# Mutating a nanobody against a yeast glutaredoxin-domain protein

The surface covered by this nanobody lies on a glutaredoxin domain-containing protein from Saccharomycetales. It combines tryptophan-bearing loops with helices that present a proline, acidic side chains and a lysine.

Target: MSKEYIERAQGLINRHPYLMLSKSWCPDCHYTYEIWNQYNVKEKVHIIELDKFEDQNEADELEKAFTEIAGRKWVPTIFFNGKILGTEEDLKAWTKEGKLTEIFKDSNLIN

Starting nanobody: QVQLQESGGGLVQAGGSLRLSCAASGNIFSLNSMGWYRQAPGKEREFVAAISRDGRTIYADSVKGRFTISRDNAKNTVYLQMNSLKPEDTAVYYCASASQGYWGQGTQVTVSS

All structures and mutation effects here were inferred by computation, not measured. Numbering is sequential along each chain and follows no antibody scheme. Each variant was made from, and compared with, the best design so far, called the parent.

## R53K/S99N

In the nanobody's CDR2, Arg53 formed a salt bridge with target Glu89, while Ser99 in CDR3 packed against target Trp74. For the R53K/S99N variant, the predicted strength of binding grew greatly, and it became the parent.

Lys53 kept the salt bridge. Asn99 kept the packing and added hydrogen bonds to target Asp28 and the Val75 backbone. An amide's ability to both donate and accept hydrogen bonds may explain this, although neither mutation was tested alone.

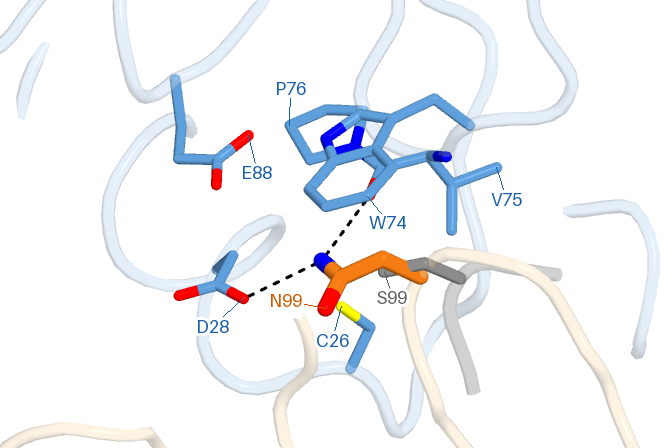
S99N near target Asp28, Trp74 and Val75, with the old side chain gray, the new one orange and target residues blue. Dashes in these pictures mark polar contacts in a single prediction; the text counts only contacts that most of the models share.

## S33A/N99S/Q100P

Ser33 in CDR1 touched target Pro27 and hydrogen-bonded to Asp28. Asn99 held the contacts just described, and Gln100 met target Trp74 and made a backbone hydrogen bond to Lys73. As a result of these mutations, much predicted affinity was lost.

The model found no reliable binding arrangement. Removing both side chains that hydrogen-bonded to Asp28 could be responsible, as could proline's constraint on the CDR3 backbone.

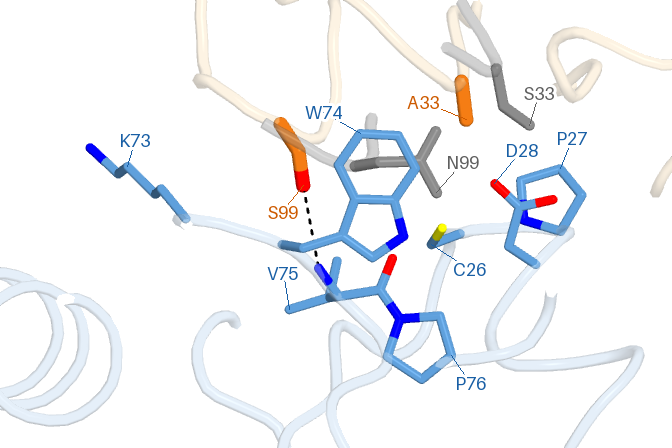
N99S and S33A near target Pro27, Asp28, Trp74 and Val75.

## Q100N

This mutation shortened Gln100, the CDR3 residue beside target Lys73 and Trp74. Against the parent, Q100N was predicted to bind better, and it was carried forward.

Asn100 stayed on Trp74 but lost the hydrogen bond to Lys73. Nanobody Asn32 gained packing on Trp74, while Ala98 lost it on target Cys26. These mixed changes offered no clear explanation.

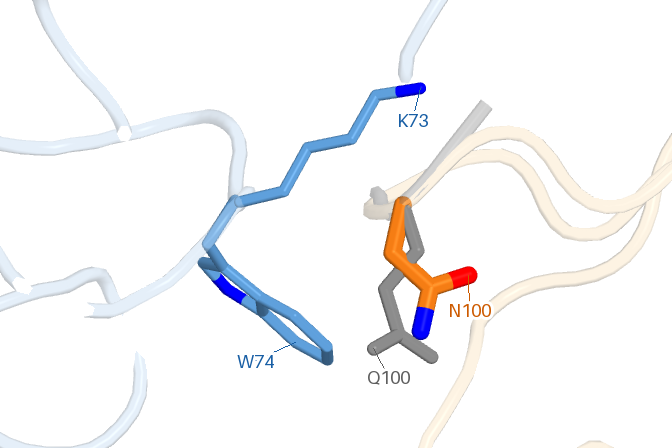
Q100N beside target Lys73 and Trp74.

## S52Y

Ser52 in CDR2 rested against target Pro27. For the S52Y variant, the predicted strength of binding shrank sharply.

No dependable pose emerged. The space beside the proline was probably too tight for an aromatic ring.

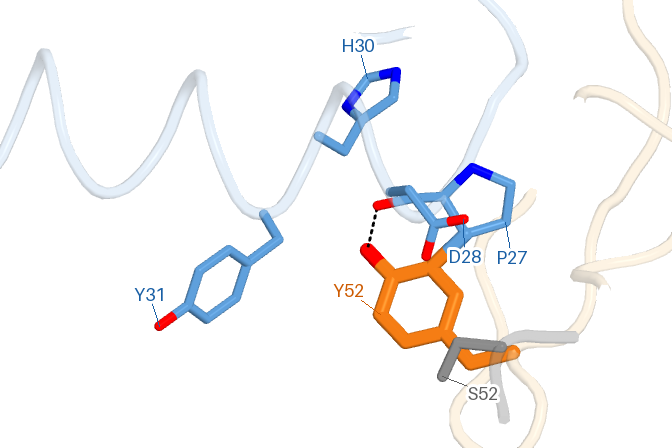
S52Y near target Pro27, Asp28, His30 and Tyr31.

## L31R/I51F

Leu31 in CDR1 only grazed target Trp74 and Glu89, and Ile51 in CDR2 grazed Pro27. With L31R/I51F, predicted affinity toward the target declined.

Arg31 remained peripheral and Phe51 made no lasting contact, although Lys53 gained a salt bridge with target Glu88. The contacts did not account for the decline.

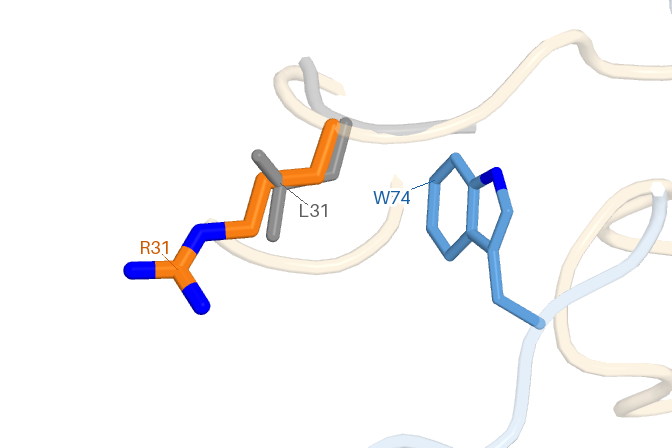
L31R near target Trp74.

## R56S

Arg56 in CDR2 formed a salt bridge with target Glu34 and a hydrogen bond to the Pro27 backbone. Compared with the parent, R56S came out far worse in predicted binding.

Ser56 had no stable target contact, and nanobody Asn32 and Asn100 lost their packing on Trp74. A long, positively charged side chain seemed to suit this edge of the site near the glutamate.

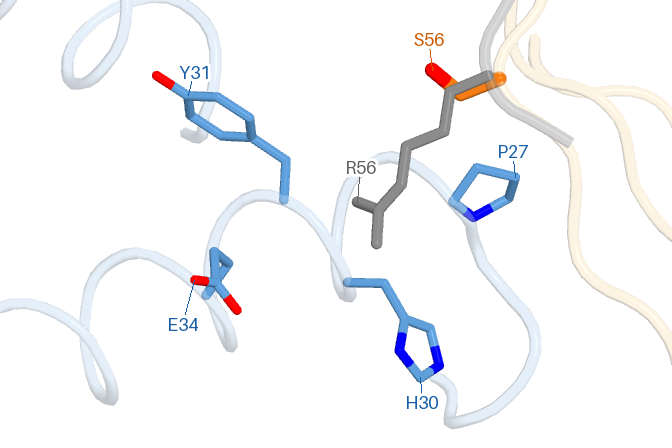
R56S near target Pro27, His30, Tyr31 and Glu34.

## N32L

Asn32 in CDR1 lay against target Trp74. For the N32L variant, the predicted strength of binding persisted about unchanged, so the parent stayed.

Leucine packed on the same ring. Contacts appeared elsewhere, including a salt bridge from Lys53 to target Asp28, while Asn100 left Trp74. Position 32 apparently accepted polar and greasy side chains alike.

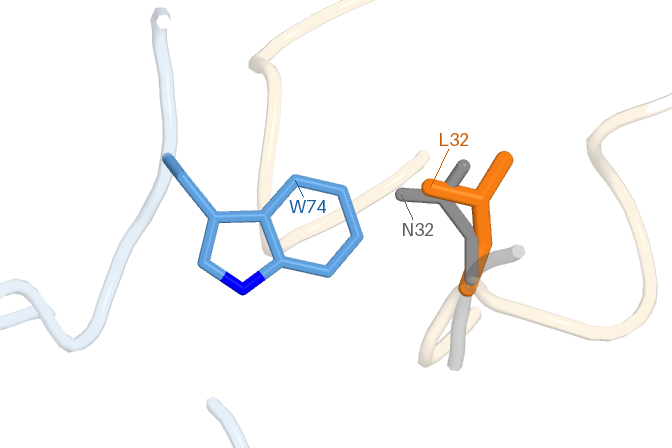
N32L beside target Trp74.

## S30R

Ser30 in CDR1 had no persistent contact with the target. As a result of S30R, predicted affinity was neither appreciably gained nor lost, and the mutation was set aside.

Arginine also failed to engage the target, so its charge presumably had little to act on.

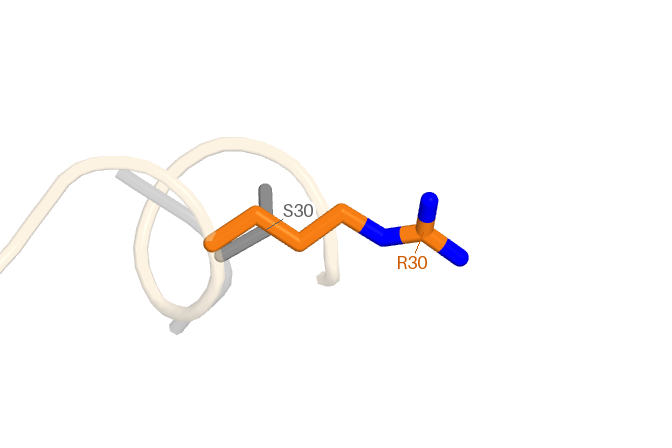
S30R, with no target residue close enough to be drawn.

## S33G/S52Y

Both serines touched target Pro27, and Ser33 also hydrogen-bonded to Asp28. Relative to the parent, S33G/S52Y was predicted to bind far worse.

The model could not place the nanobody with confidence. S52Y alone had done the same, so removing the side chain at 33 evidently offered no rescue.

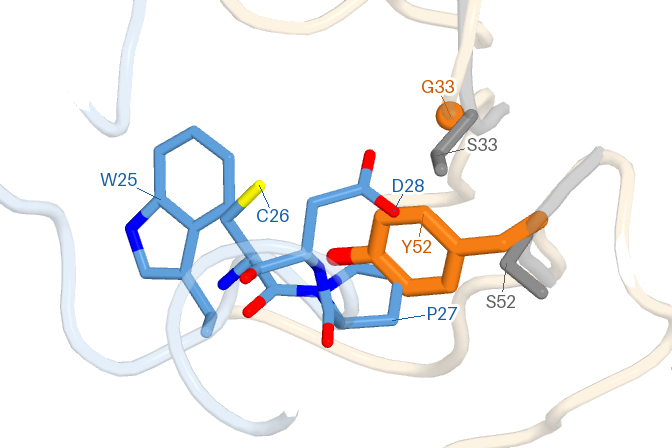
S52Y and S33G laid onto the parent's pose, near target Trp25, Pro27 and Asp28.

## R56K/I58V/N99Y

Arg56 paired with target Glu34, Ile58 in CDR2 packed on Pro27 and His30, and Asn99 bonded to Asp28 and Val75. For this variant, the predicted strength of binding fell steeply.

No convincing complex formed. Tyrosine may have been too large for the asparagine's niche, but the other mutations could have contributed.

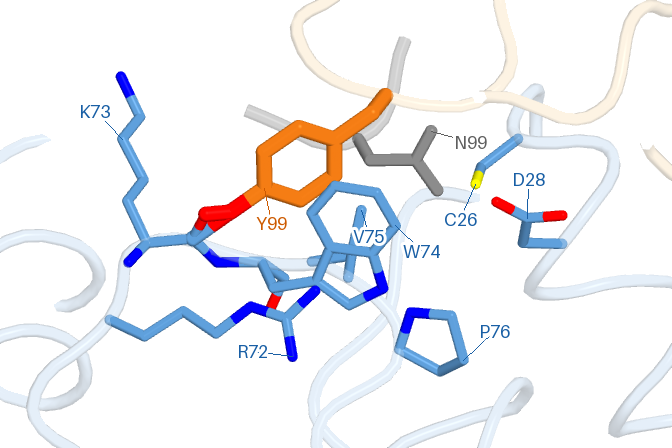
N99Y near target Asp28, Trp74 and Val75.

## S30R/N32L/A98I

Ser30 stood clear of the target and Asn32 lay on its Trp74. Ala98 in CDR3 only brushed target Trp25, Cys26, Pro27 and Val75. Together, the mutations brought a large gain in predicted affinity, making this variant the parent.

Ile98 packed on Cys26 and made a backbone hydrogen bond to target Lys23. Leu32 stayed on Trp74, and Arg30 remained unengaged. Lys53 added salt bridges with target Asp28 and Glu88, though it also neared the like charge of Lys92.

S30R and N32L had each been neutral, which suggested that isoleucine helped by filling space alanine left empty. A98I was not tested alone, however, so the gain may have needed the combination.

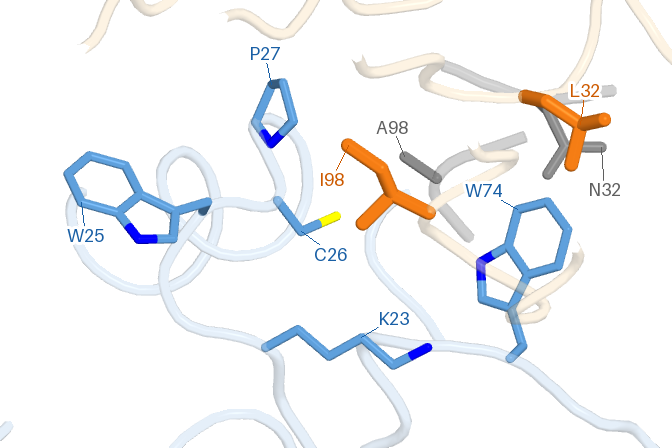
A98I and N32L near target Lys23, Trp25, Cys26 and Trp74.

## S33F/S52A/D54Y

Ser33 and Ser52 sat against target Pro27, and Asp54 in CDR2 formed a salt bridge with target Lys92. Set against the parent, the variant was far worse in modelled binding.

Its placement was uncertain. Crowding beside the proline and loss of the charge pair were both plausible causes.

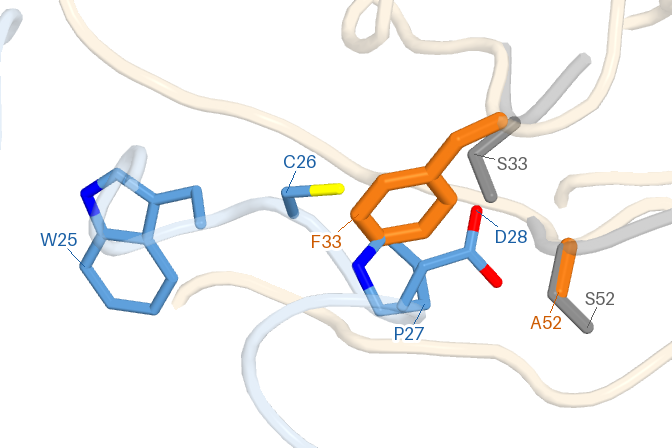
S33F and S52A laid onto the parent's pose, near target Trp25, Pro27 and Asp28.

## G101E

Gly101 in CDR3 lay at the fringe of target Lys23 and Lys73. For the G101E variant, the predicted strength of binding shrank greatly.

Glu101 did form a salt bridge with Lys73, but Leu32 came off target Trp74, Ser33 came off Pro27, and Lys53 lost Asp28. The loop may have needed glycine's small size or flexibility more than a new charge pair.

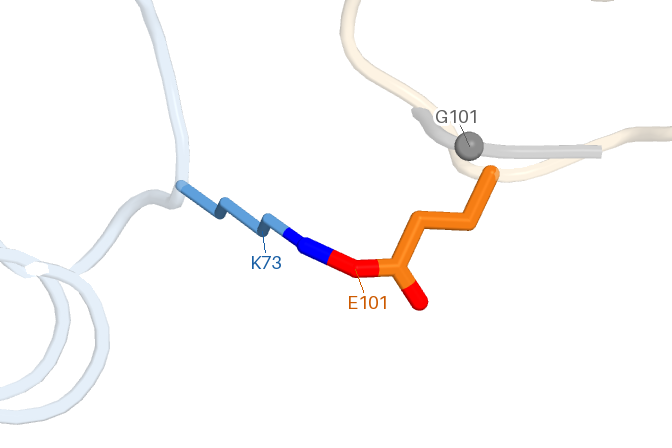
G101E beside target Lys73, with the old binder laid onto the new pose.

## I58L/I98S/G101S

Ile58 packed on target Trp25, Pro27 and His30, Ile98 engaged Cys26 and Lys23, and Gly101 skirted Lys23 and Lys73. As a result of these mutations, a great deal of predicted affinity was lost.

The nanobody shifted position. Leu58 only grazed Trp25 and His30, Ser98 packed on Trp25, and Ser101 hydrogen-bonded to Lys23. These contacts apparently could not replace the fit of the isoleucines and glycine.

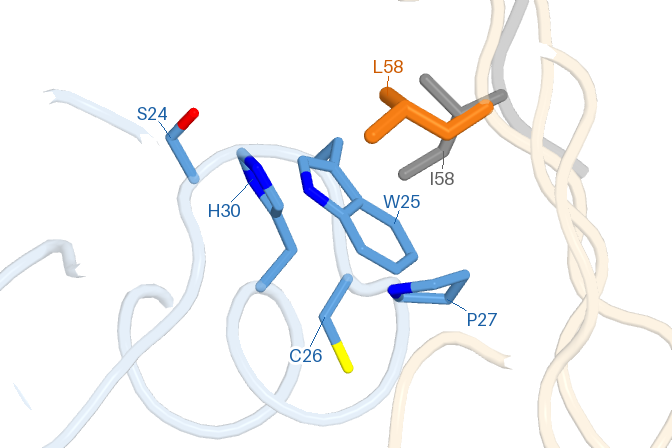
I58L near target Trp25, Pro27 and His30.

## I58L/G101A

This variant again changed Ile58, on target Trp25, Pro27 and His30, and Gly101, near the target's lysines, but retained Ile98. Against the parent, it was predicted to bind far worse.

No reliable pose was found. Either leucine's different branching or a methyl group at 101 might have spoiled the fit.

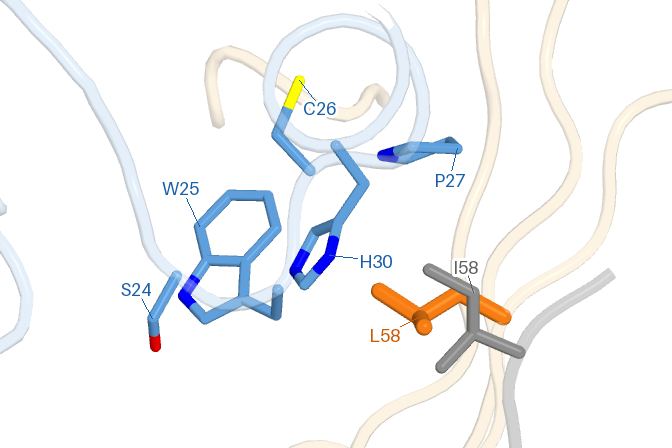
I58L among target Trp25, Cys26, Pro27 and His30.

## L32A/R56K

Leu32 packed on target Trp74, and Arg56 paired with target Glu34. For the L32A/R56K variant, the predicted strength of binding held roughly steady, and the parent was retained.

Ala32 only brushed Trp74, Lys56 brushed Pro27 without the salt bridge, and Lys53 lost target Asp28. Read alongside R56S, this suggested that length or positive charge at 56 mattered more than the specific bridge.

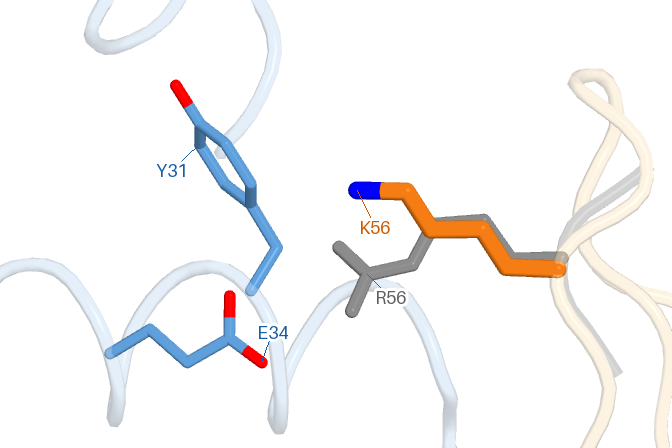
R56K near target Tyr31 and Glu34.

## K53R/N99Y

Lys53 formed salt bridges with target Asp28, Glu88 and Glu89, while Asn99 engaged Asp28, Trp74 and Val75. With K53R/N99Y, predicted affinity toward the target dropped sharply.

The model settled on no trustworthy pose, as with the earlier Tyr99 variant. That pointed toward the tyrosine, without ruling out the arginine.

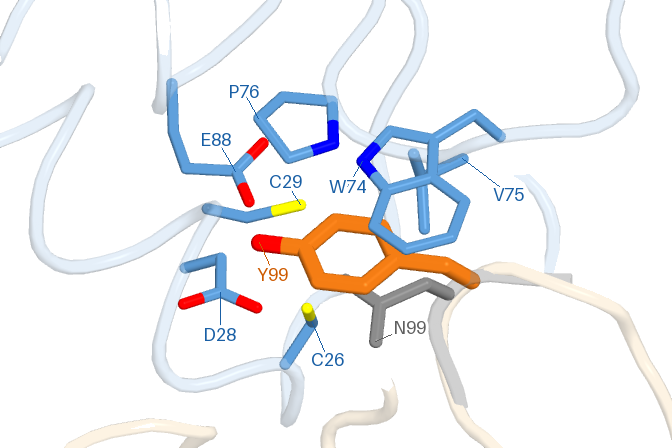
N99Y laid onto the parent's pose, near target Asp28, Trp74 and Val75.

## The best design

The best design carried S30R/N32L/R53K/A98I/S99N/Q100N. It had a confidently modelled interface and was predicted to bind far better than the starting nanobody.

Final nanobody: QVQLQESGGGLVQAGGSLRLSCAASGNIFRLLSMGWYRQAPGKEREFVAAISKDGRTIYADSVKGRFTISRDNAKNTVYLQMNSLKPEDTAVYYCASINNGYWGQGTQVTVSS

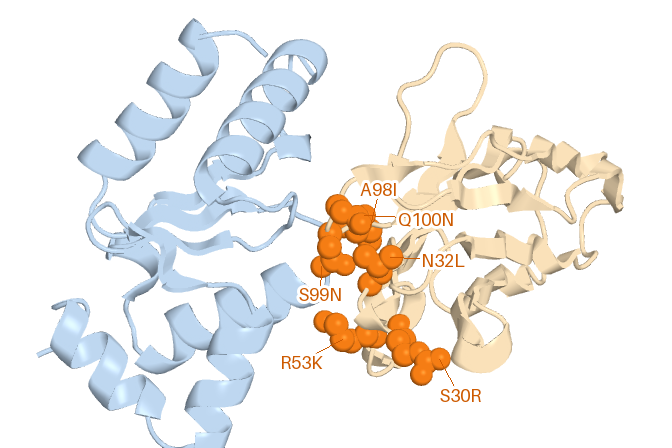
The final complex, with the target pale blue, the nanobody pale orange and side chains that differ from the start as orange spheres.

## What this target wants

The predictions favored close packing around the target's Trp25, Cys26 and Pro27, supplied by nanobody Phe47, Ala50, Ile58 and Ile98, with small serines at 33 and 52. In CDR3, they favored Asn99 for hydrogen bonds to target Asp28 and Val75, asparagine over glutamine at 100, and glycine at 101.

Charges in CDR2 complemented the target: Lys53 faced Asp28, Glu88 and Glu89, Asp54 faced Lys92, and a long basic residue at 56 lay near Glu34. Nanobody positions 30 and 32 appeared tolerant. Several of these preferences rested on combined mutations and remain tentative.

The predictions disfavored tyrosine at 52, serine at 56 and glutamate at 101, along with every combination that put an aromatic ring at 33 or 99 or replaced Ile58. They favored preserving the central fit over adding a salt bridge at the rim.